Student: The target is the N utilization substance protein B homolog (NusB) from Mycoplasmatota: MNNDSSSKISEKDKRILFLLNKYKARMHIINCIYQSELFNKNLSIQEILENCGENQLNANEIESLKIIEAKYDVFTRIAKKFISEDWEWNRILPLSRAIIIYGEYELLFNDPRVVINEMVNISKIYSPNNDYKFINKVLDLVSKNVIKKNTKDEKEN

The starting minibinder is: QKLKKLFRLFLKFIRRLVKKLDKRTIKRLKKAFKNAIKFIRKIFKRFGVDDDDLSPEVFEKILEVIFDPVKSLVKAHMKYEEEQKK

Structure prediction before any mutation:
């Protein structure tokens, strides 16, 4: 009896599918945030689930959106802090705002170099006018200030 | 090649979905598609995969990755434009 299907998908294909699936999951979440920013509303998982129609968010994407919803005002305030004095948050394109907010979320638990590179890649695909440079600057500043909190609790007591 | 056929299908899909969009927005969508293909080709080069040797599973995922975000972004934009007219 020969082996079944275990040799059908090459290891290269598995790695490519993994990367494409991660990109897809990021885009699902970013698109939900984009719609909130486009209509100047806070993110609401309830509205997302009612209005997505056929969009099927998987359990991990829904969990991510719940966390982003809970921290939405915090992420927005953090982003506003690191925007240059000559800019206003509402003058930034809604898609670029969504990429920044999602990037802040992912910075909580992934390597900043990876997160920023992926947000820049997404921005290069979908955002006009070299917004990827702006997104890079904002997320770099956030990573330097957010990651520092993780080290202070180790020292005393 | 297969990725070139996707560009033609993408243009037809966009024109059917968004007949009222201005030329500037259509130009942005064309650029986004080209940049998405460049991103996918970088992945292929990293693993030594030829455009012509795509497995059915990888090809199907590429279709999802390219078309789903564009469809969603366009629908959101059209909904926004409709709301602004009220």
């Amino acid at each position: 009896m020969n082996n079944d299907s275990s040799s059908k998908i090459s290891e290269k294909d598995k790695r490519i599918l993994f990367l494409l699936n991660k990109y897809k999951a990021r885009m699902h979440i970013i698109n939900c945030i984009y719609q909130s920013e486009l209509f100047n509303k806070n993110l609401s998982i309830q509205e997302i689930l009612e209005n997505c129609g056929e969009n099927q968010l998987n359990a991990n994407e829904i969990e991510s959106l719940k966390i982003i919803e809970a921290k939405y005002d915090v992420f927005t305030r953090i982003a506003k802090k690191f925007i240059s004095e000559d800019w206003e948050w509402n003058r930034i394109l809604p898609l670029s705002r969504a990429i920044i907010i999602y990037g802040e979320y992912e910075l909580l638990f992934n390597d900043p170099r990876v997160v920023i590179n992926e947000m820049v890649n997404i921005s290069k695909i979908y955002s006009p006018n070299n917004d990827y440079k702006f997104i890079n600057k904002v997320l770099d500043l956030v990573s330097k200030n957010v990651i520092k909190k993780n080290t202070k609790d180790e020292k005393e007591n | 090649q297969k990725l070139k056929k996707l560009f033609r299908l993408f243009l037809k899909f966009i024109r059917r979905l968004v007949k009222k969009l201005d030329k500037r927005t259509i130009k942005r969508l064309k650029k986004a598609f080209k940049n998405a293909i460049k991103f996918i080709r970088k992945i292929f080069k990293r693993f030594g995969v030829d455009d012509d040797d795509l497995s059915p599973e990888v090809f199907e995922k590429i279709l999802e990755v390219i078309f789903d975000p564009v469809k969603s972004l366009v629908k959101a934009h059209m909904k926004y434009e409709e709301e602004q007219k009220k």

Tutor: Every structure and binding outcome here is a computed prediction, not a measurement.

Student: Would a binder with the swap P69E bind the target better or worse than the start?

Tutor: Worse, by prediction, so the start remains the working design. Proline and glutamate both touch the target's M27 and Y126 from helix 3. A charge may suit those largely nonpolar neighbors less than proline's compact ring does.

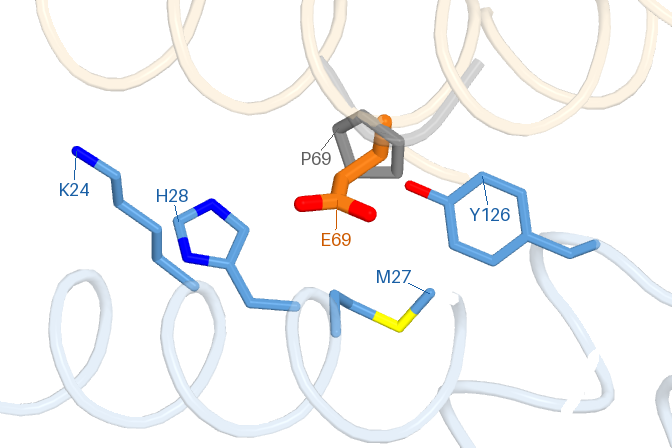
P69E beside target K24, M27, H28 and Y126, with the old side chain gray, the new one orange and target residues blue. Here and below, any dashes link polar atoms that lie close in one sampled model; the text counts only contacts that most of the models share.

Student: Does I40S leave affinity intact?

Tutor: No, predicted affinity drops. I40, in helix 2, only grazes the target's L20, and serine makes no steady contact. So small a loss explains little; isoleucine may also support the binder's own fold.

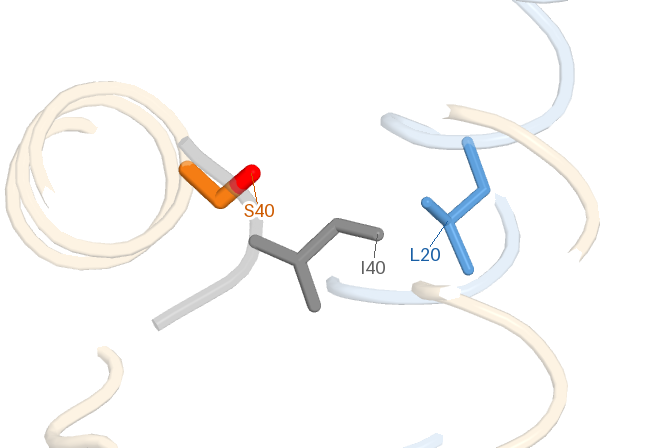
I40S with target L20.

Student: Should F47Y be avoided?

Tutor: Not necessarily; it's neutral in the model, and isn't kept. Like phenylalanine, tyrosine lies against the target's R15, I16 and L19 from helix 2. A backbone hydrogen bond to target K12 disappears at no evident cost.

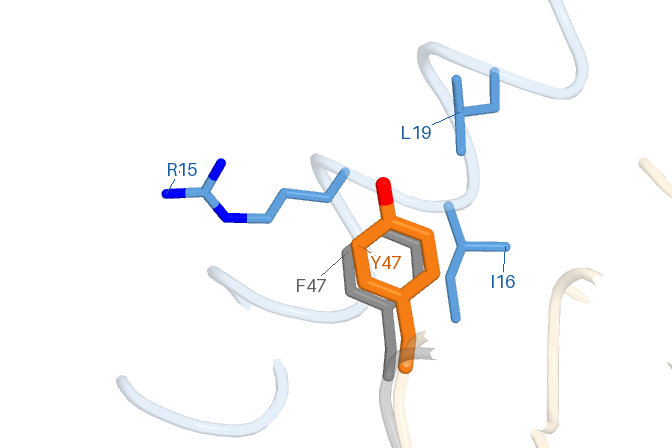
F47Y with target R15, I16 and L19.

Student: Would R28K with F47A bind better or worse than the working design?

Tutor: Neither; the prediction is about the same, so both are left out. In helix 2, K28 meets the target's P128, which arginine only brushed. A47 gives up the ring's contacts but forms a backbone hydrogen bond to target R15, while binder I43 reaches target L19. The ring may be dispensable, though the other swap could mask a loss.

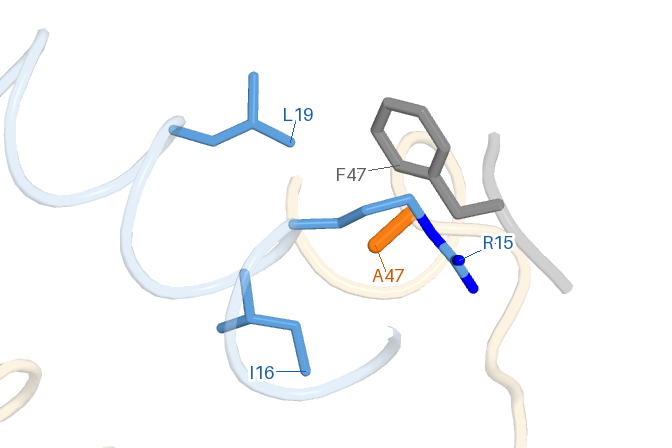
F47A with target R15, I16 and L19, the old binder laid onto the new pose.

Student: Does affinity survive P69F?

Tutor: No, it's predicted to fall. Phenylalanine keeps the target's M27 and Y126 and adds N31, but the binder's F47 and K61 lose contacts. With both a charged and an aromatic replacement faring worse, I infer that proline's size or backbone shape matters.

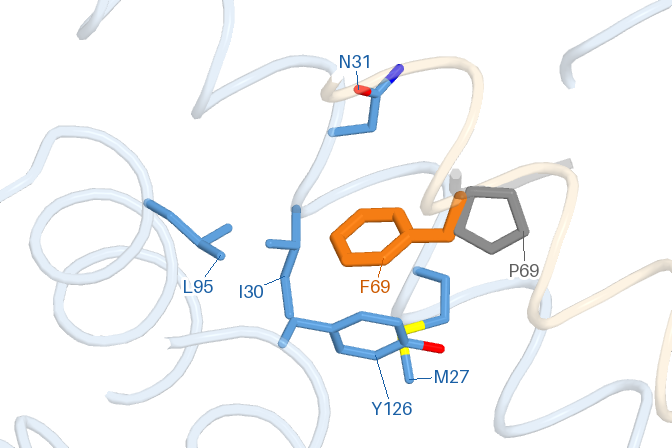
P69F with target M27, I30, N31, L95 and Y126.

Student: Is F47W one to avoid?

Tutor: Yes, modelled binding drops. Tryptophan keeps the target's L19 but loses R15, I16 and the hydrogen bond to K12. Since tyrosine is tolerated, as is alanine in its pair, excess bulk seems likelier to blame than lost contacts alone.

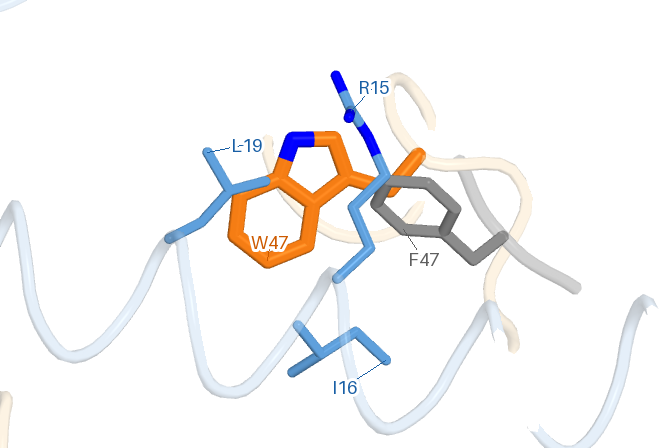
F47W with target R15, I16 and L19.

Student: Would K61N bind better or worse?

Tutor: About the same, by prediction, so lysine stays. In helix 3, asparagine still touches the target's L17 and L20, and its hydrogen bond goes to K24 instead of N21. It removes a positive charge near target K24, but gains and losses appear to balance.

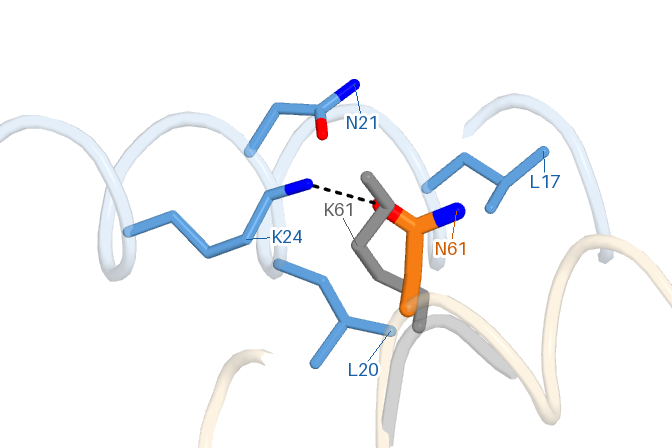
K61N with target L17, L20, N21 and K24.

Student: Do A36M and V65I together leave affinity intact?

Tutor: Predicted affinity actually increases, and this mutant becomes the working design. In helix 2, A36 hardly reaches the target's I125, whereas methionine lies against Y23, I125 and Y126. In helix 3, I65 keeps valine's contacts with target L20 and Y23. Both swaps plausibly bury more nonpolar surface, but neither can take the credit alone.

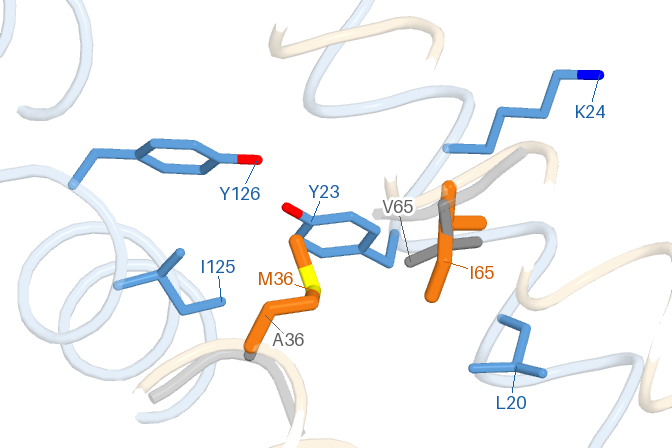
V65I and A36M with target L20, Y23, K24, I125 and Y126.

Student: Should R46I be avoided?

Tutor: Not necessarily; it's predicted to be neutral, and isn't adopted. R46, in helix 2, sits near the target's similarly charged R15. Isoleucine removes that charge but finds no steady contact, which suggests the repulsion costs little.

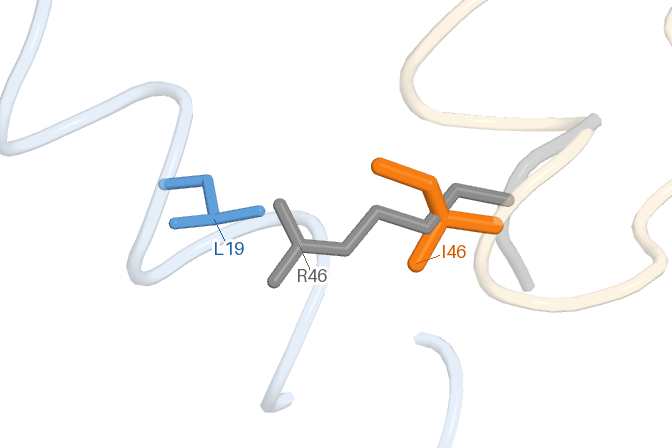
R46I with target L19.

Student: Would I65V with L73F bind better or worse?

Tutor: Worse, in the model. V65 retains the target's L20 and Y23 and adds K24. F73, in helix 3, adds target L95 to leucine's N31, Y34 and Y126. However, the binder shifts: its N35 loses a hydrogen bond to the backbone of target K124, and its N35 and M36 both leave target I125. The larger ring may displace helix 2, but the return to valine could also contribute.

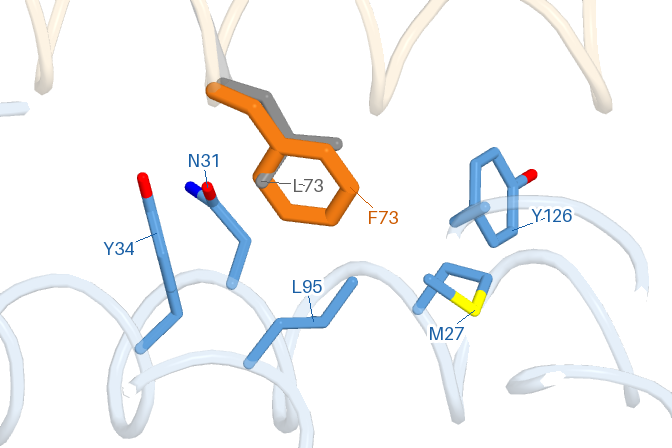
L73F with target M27, N31, Y34, L95 and Y126.

Student: Does S72M preserve affinity?

Tutor: It actually raises predicted affinity, so it joins the working design. From helix 3, serine touches only the target's N31, while methionine reaches H28, N31 and N55. A long, flexible side chain probably covers surface that serine leaves open, even though these neighbors are polar.

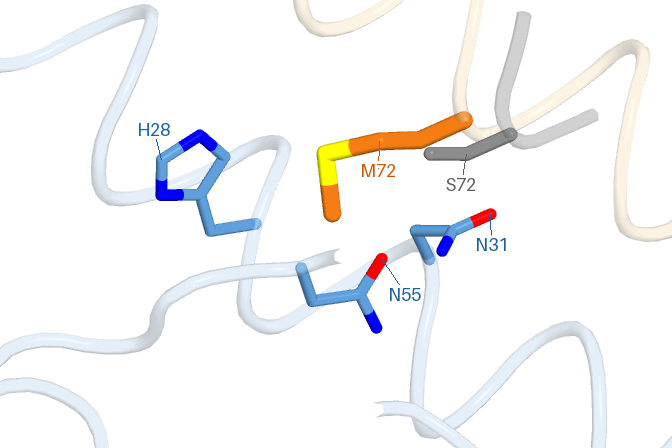
S72M with target H28, N31 and N55.

Student: Should I steer clear of V49Q?

Tutor: Not necessarily; computed binding is about level, and valine stays. Either residue touches the target's K12 and I16 from the loop between helices 2 and 3. Binder G48 gains a backbone hydrogen bond to target K12, without evident benefit.

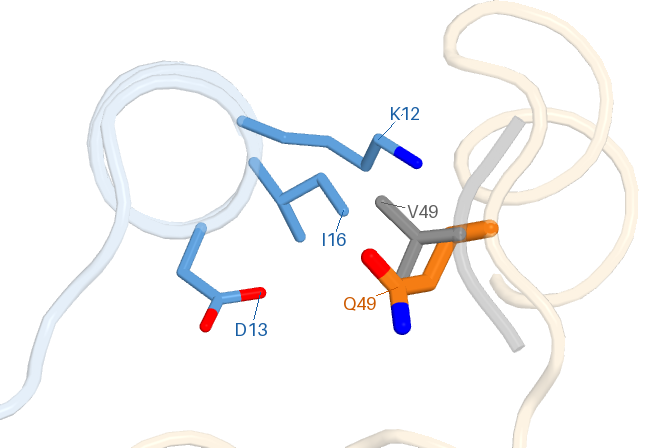
V49Q with target K12, D13 and I16.

Student: Would A32K with I65D bind better or worse?

Tutor: Far worse, by prediction. In helix 2, K32 trades alanine's contacts with the target's I125 and Y126 for a hydrogen bond to the S127 backbone. D65 forms a salt bridge with target K24 but loses L20. The binder shifts, and its M36 leaves target I125 and Y126. The new polar bonds apparently cannot replace that nonpolar contact, though the blame can't be divided between the swaps.

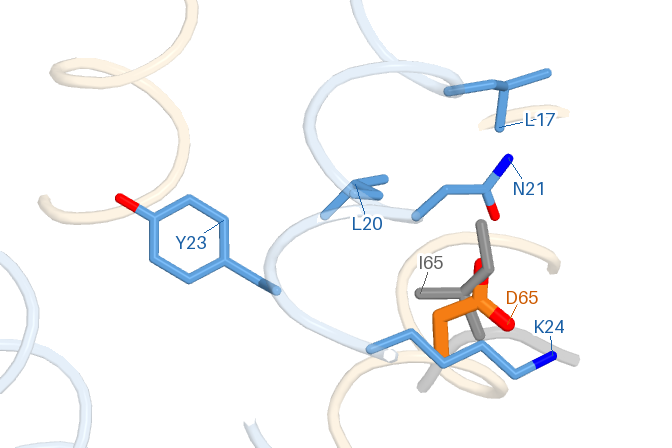
I65D with target L17, L20, N21, Y23 and K24.

Student: Does E83I leave affinity intact?

Tutor: Yes, predicted affinity holds, and the working design is unchanged. Near the end of helix 3, both side chains touch the target's F39. This peripheral spot seems to gain nothing from being more hydrophobic.

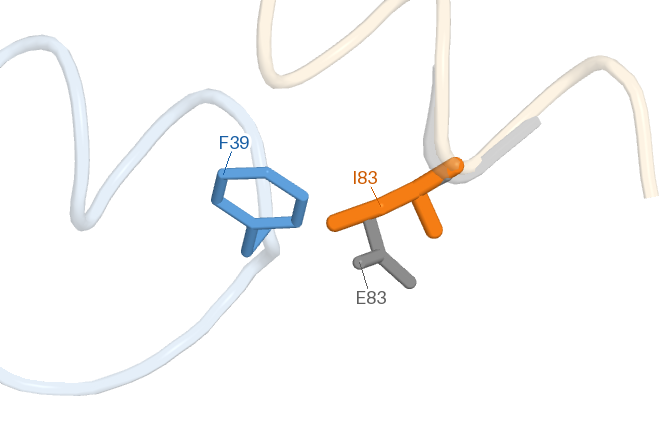
E83I with target F39.

Student: Should K79Y be avoided?

Tutor: Not necessarily; it's neutral in the model, and isn't carried forward. Lysine, in helix 3, only skims the target's Q35, F39 and N51, while tyrosine settles against F39 and N51. Binder M36 and P69 each lose a contact, perhaps offsetting that gain.

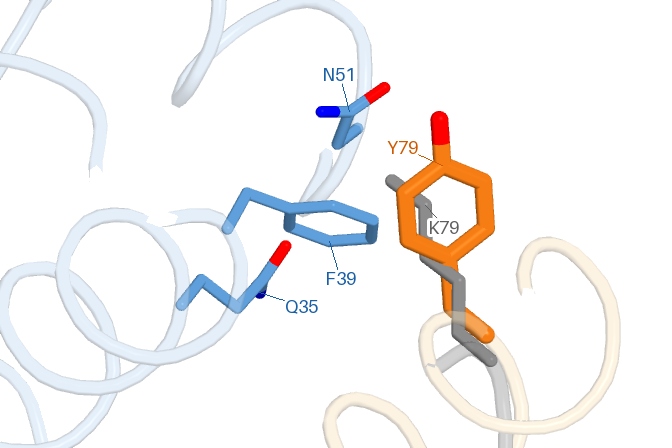
K79Y with target Q35, F39 and N51.

Student: Would E64W with D68Y bind better or worse?

Tutor: The prediction is far worse. In helix 3, E64 forms a salt bridge with the target's K24, while D68 touches K24 and hydrogen-bonds to H28. The mutant loses those interactions, although W64 lies against target K24, M27 and H28, and Y68 hydrogen-bonds to target N55. I infer that this patch prefers acidic partners to large rings, without knowing which swap costs more.

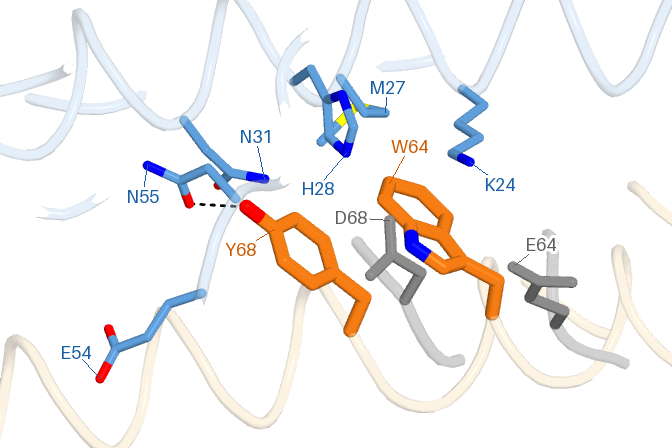
D68Y and E64W with target K24, M27, H28, N31, E54 and N55.

Student: Does affinity hold up with A76I?

Tutor: It's actually predicted to rise, so the working design takes this swap. In helix 3, isoleucine keeps alanine's contacts with the target's Y34 and Q35 and adds N31. Binder H77 gains a hydrogen bond to target Y34, and binder P69 a backbone one to target N31. The branched side chain probably fills spare room and helps seat the helix.

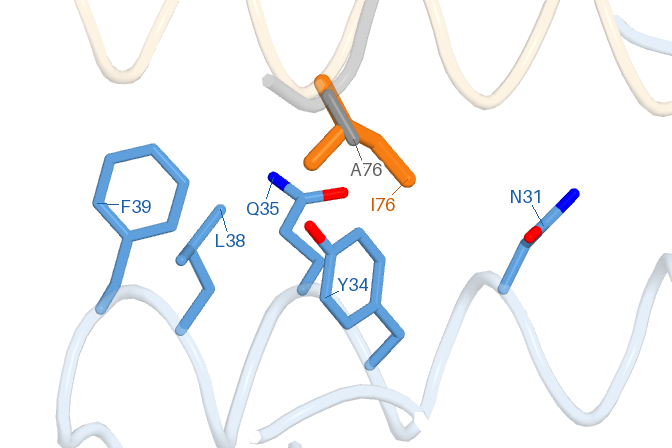
A76I with target N31, Y34, Q35, L38 and F39.

Student: Should K31W with V58L be avoided?

Tutor: Yes, predicted binding drops. In helix 2, K31 scarcely meets the target's I125, whereas tryptophan touches Y126, S127 and P128. In helix 3, L58 keeps target D13 and exchanges I9 for L17. Farther away, binder H77 loses its contact and hydrogen bond with target Y34. That may matter, but the contacts don't show which swap is responsible.

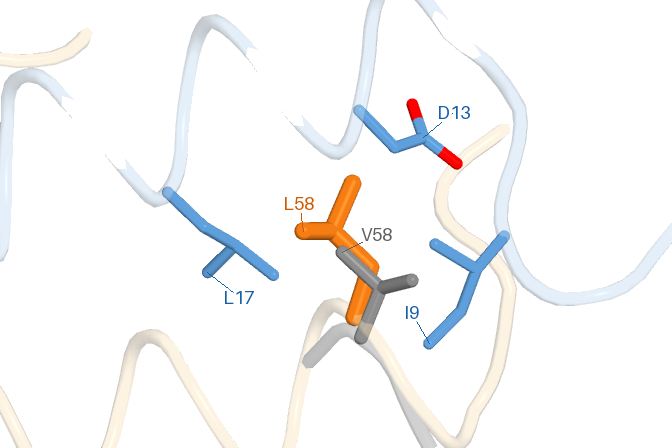
V58L with target I9, D13 and L17.

Student: Which design comes out best overall?

Tutor: The one carrying A36M, V65I, S72M and A76I, which has a confidently modelled interface and is predicted to bind far better than the start: QKLKKLFRLFLKFIRRLVKKLDKRTIKRLKKAFKNMIKFIRKIFKRFGVDDDDLSPEVFEKILEIIFDPVKMLVKIHMKYEEEQKK

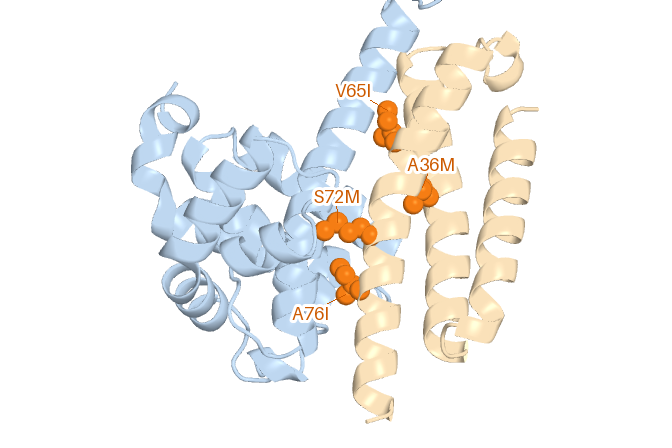
The final complex, with the target pale blue, the binder pale orange and side chains that differ from the start as orange spheres.

Student: So what does this target want from a binder?

Tutor: The predictions favor moderately sized nonpolar side chains along two helices. On helix 2, binder A32, M36 and F39 cover the target's I125 and Y126 region, with binder N35 bonding to the backbone of target K124. On helix 3, they favor I65 against target L20, M72 against target H28 and N31, and I76 against target N31, Y34 and Q35. Three of the four retained swaps enlarge an alanine or serine already facing the target.

They also favor keeping the binder's P69, I40 and L73, and its acidic E64 and D68 near target K24 and H28, though the evidence for 64, 68 and 73 comes from paired swaps. Binder positions 46, 49, 61, 79 and 83 each tolerate the replacement tried.

The predictions argue against tryptophan at 47, charges at 32 and 65 together, and large rings at 64 and 68 together. No mutant that introduces an aromatic ring improves predicted binding, even when it adds contacts.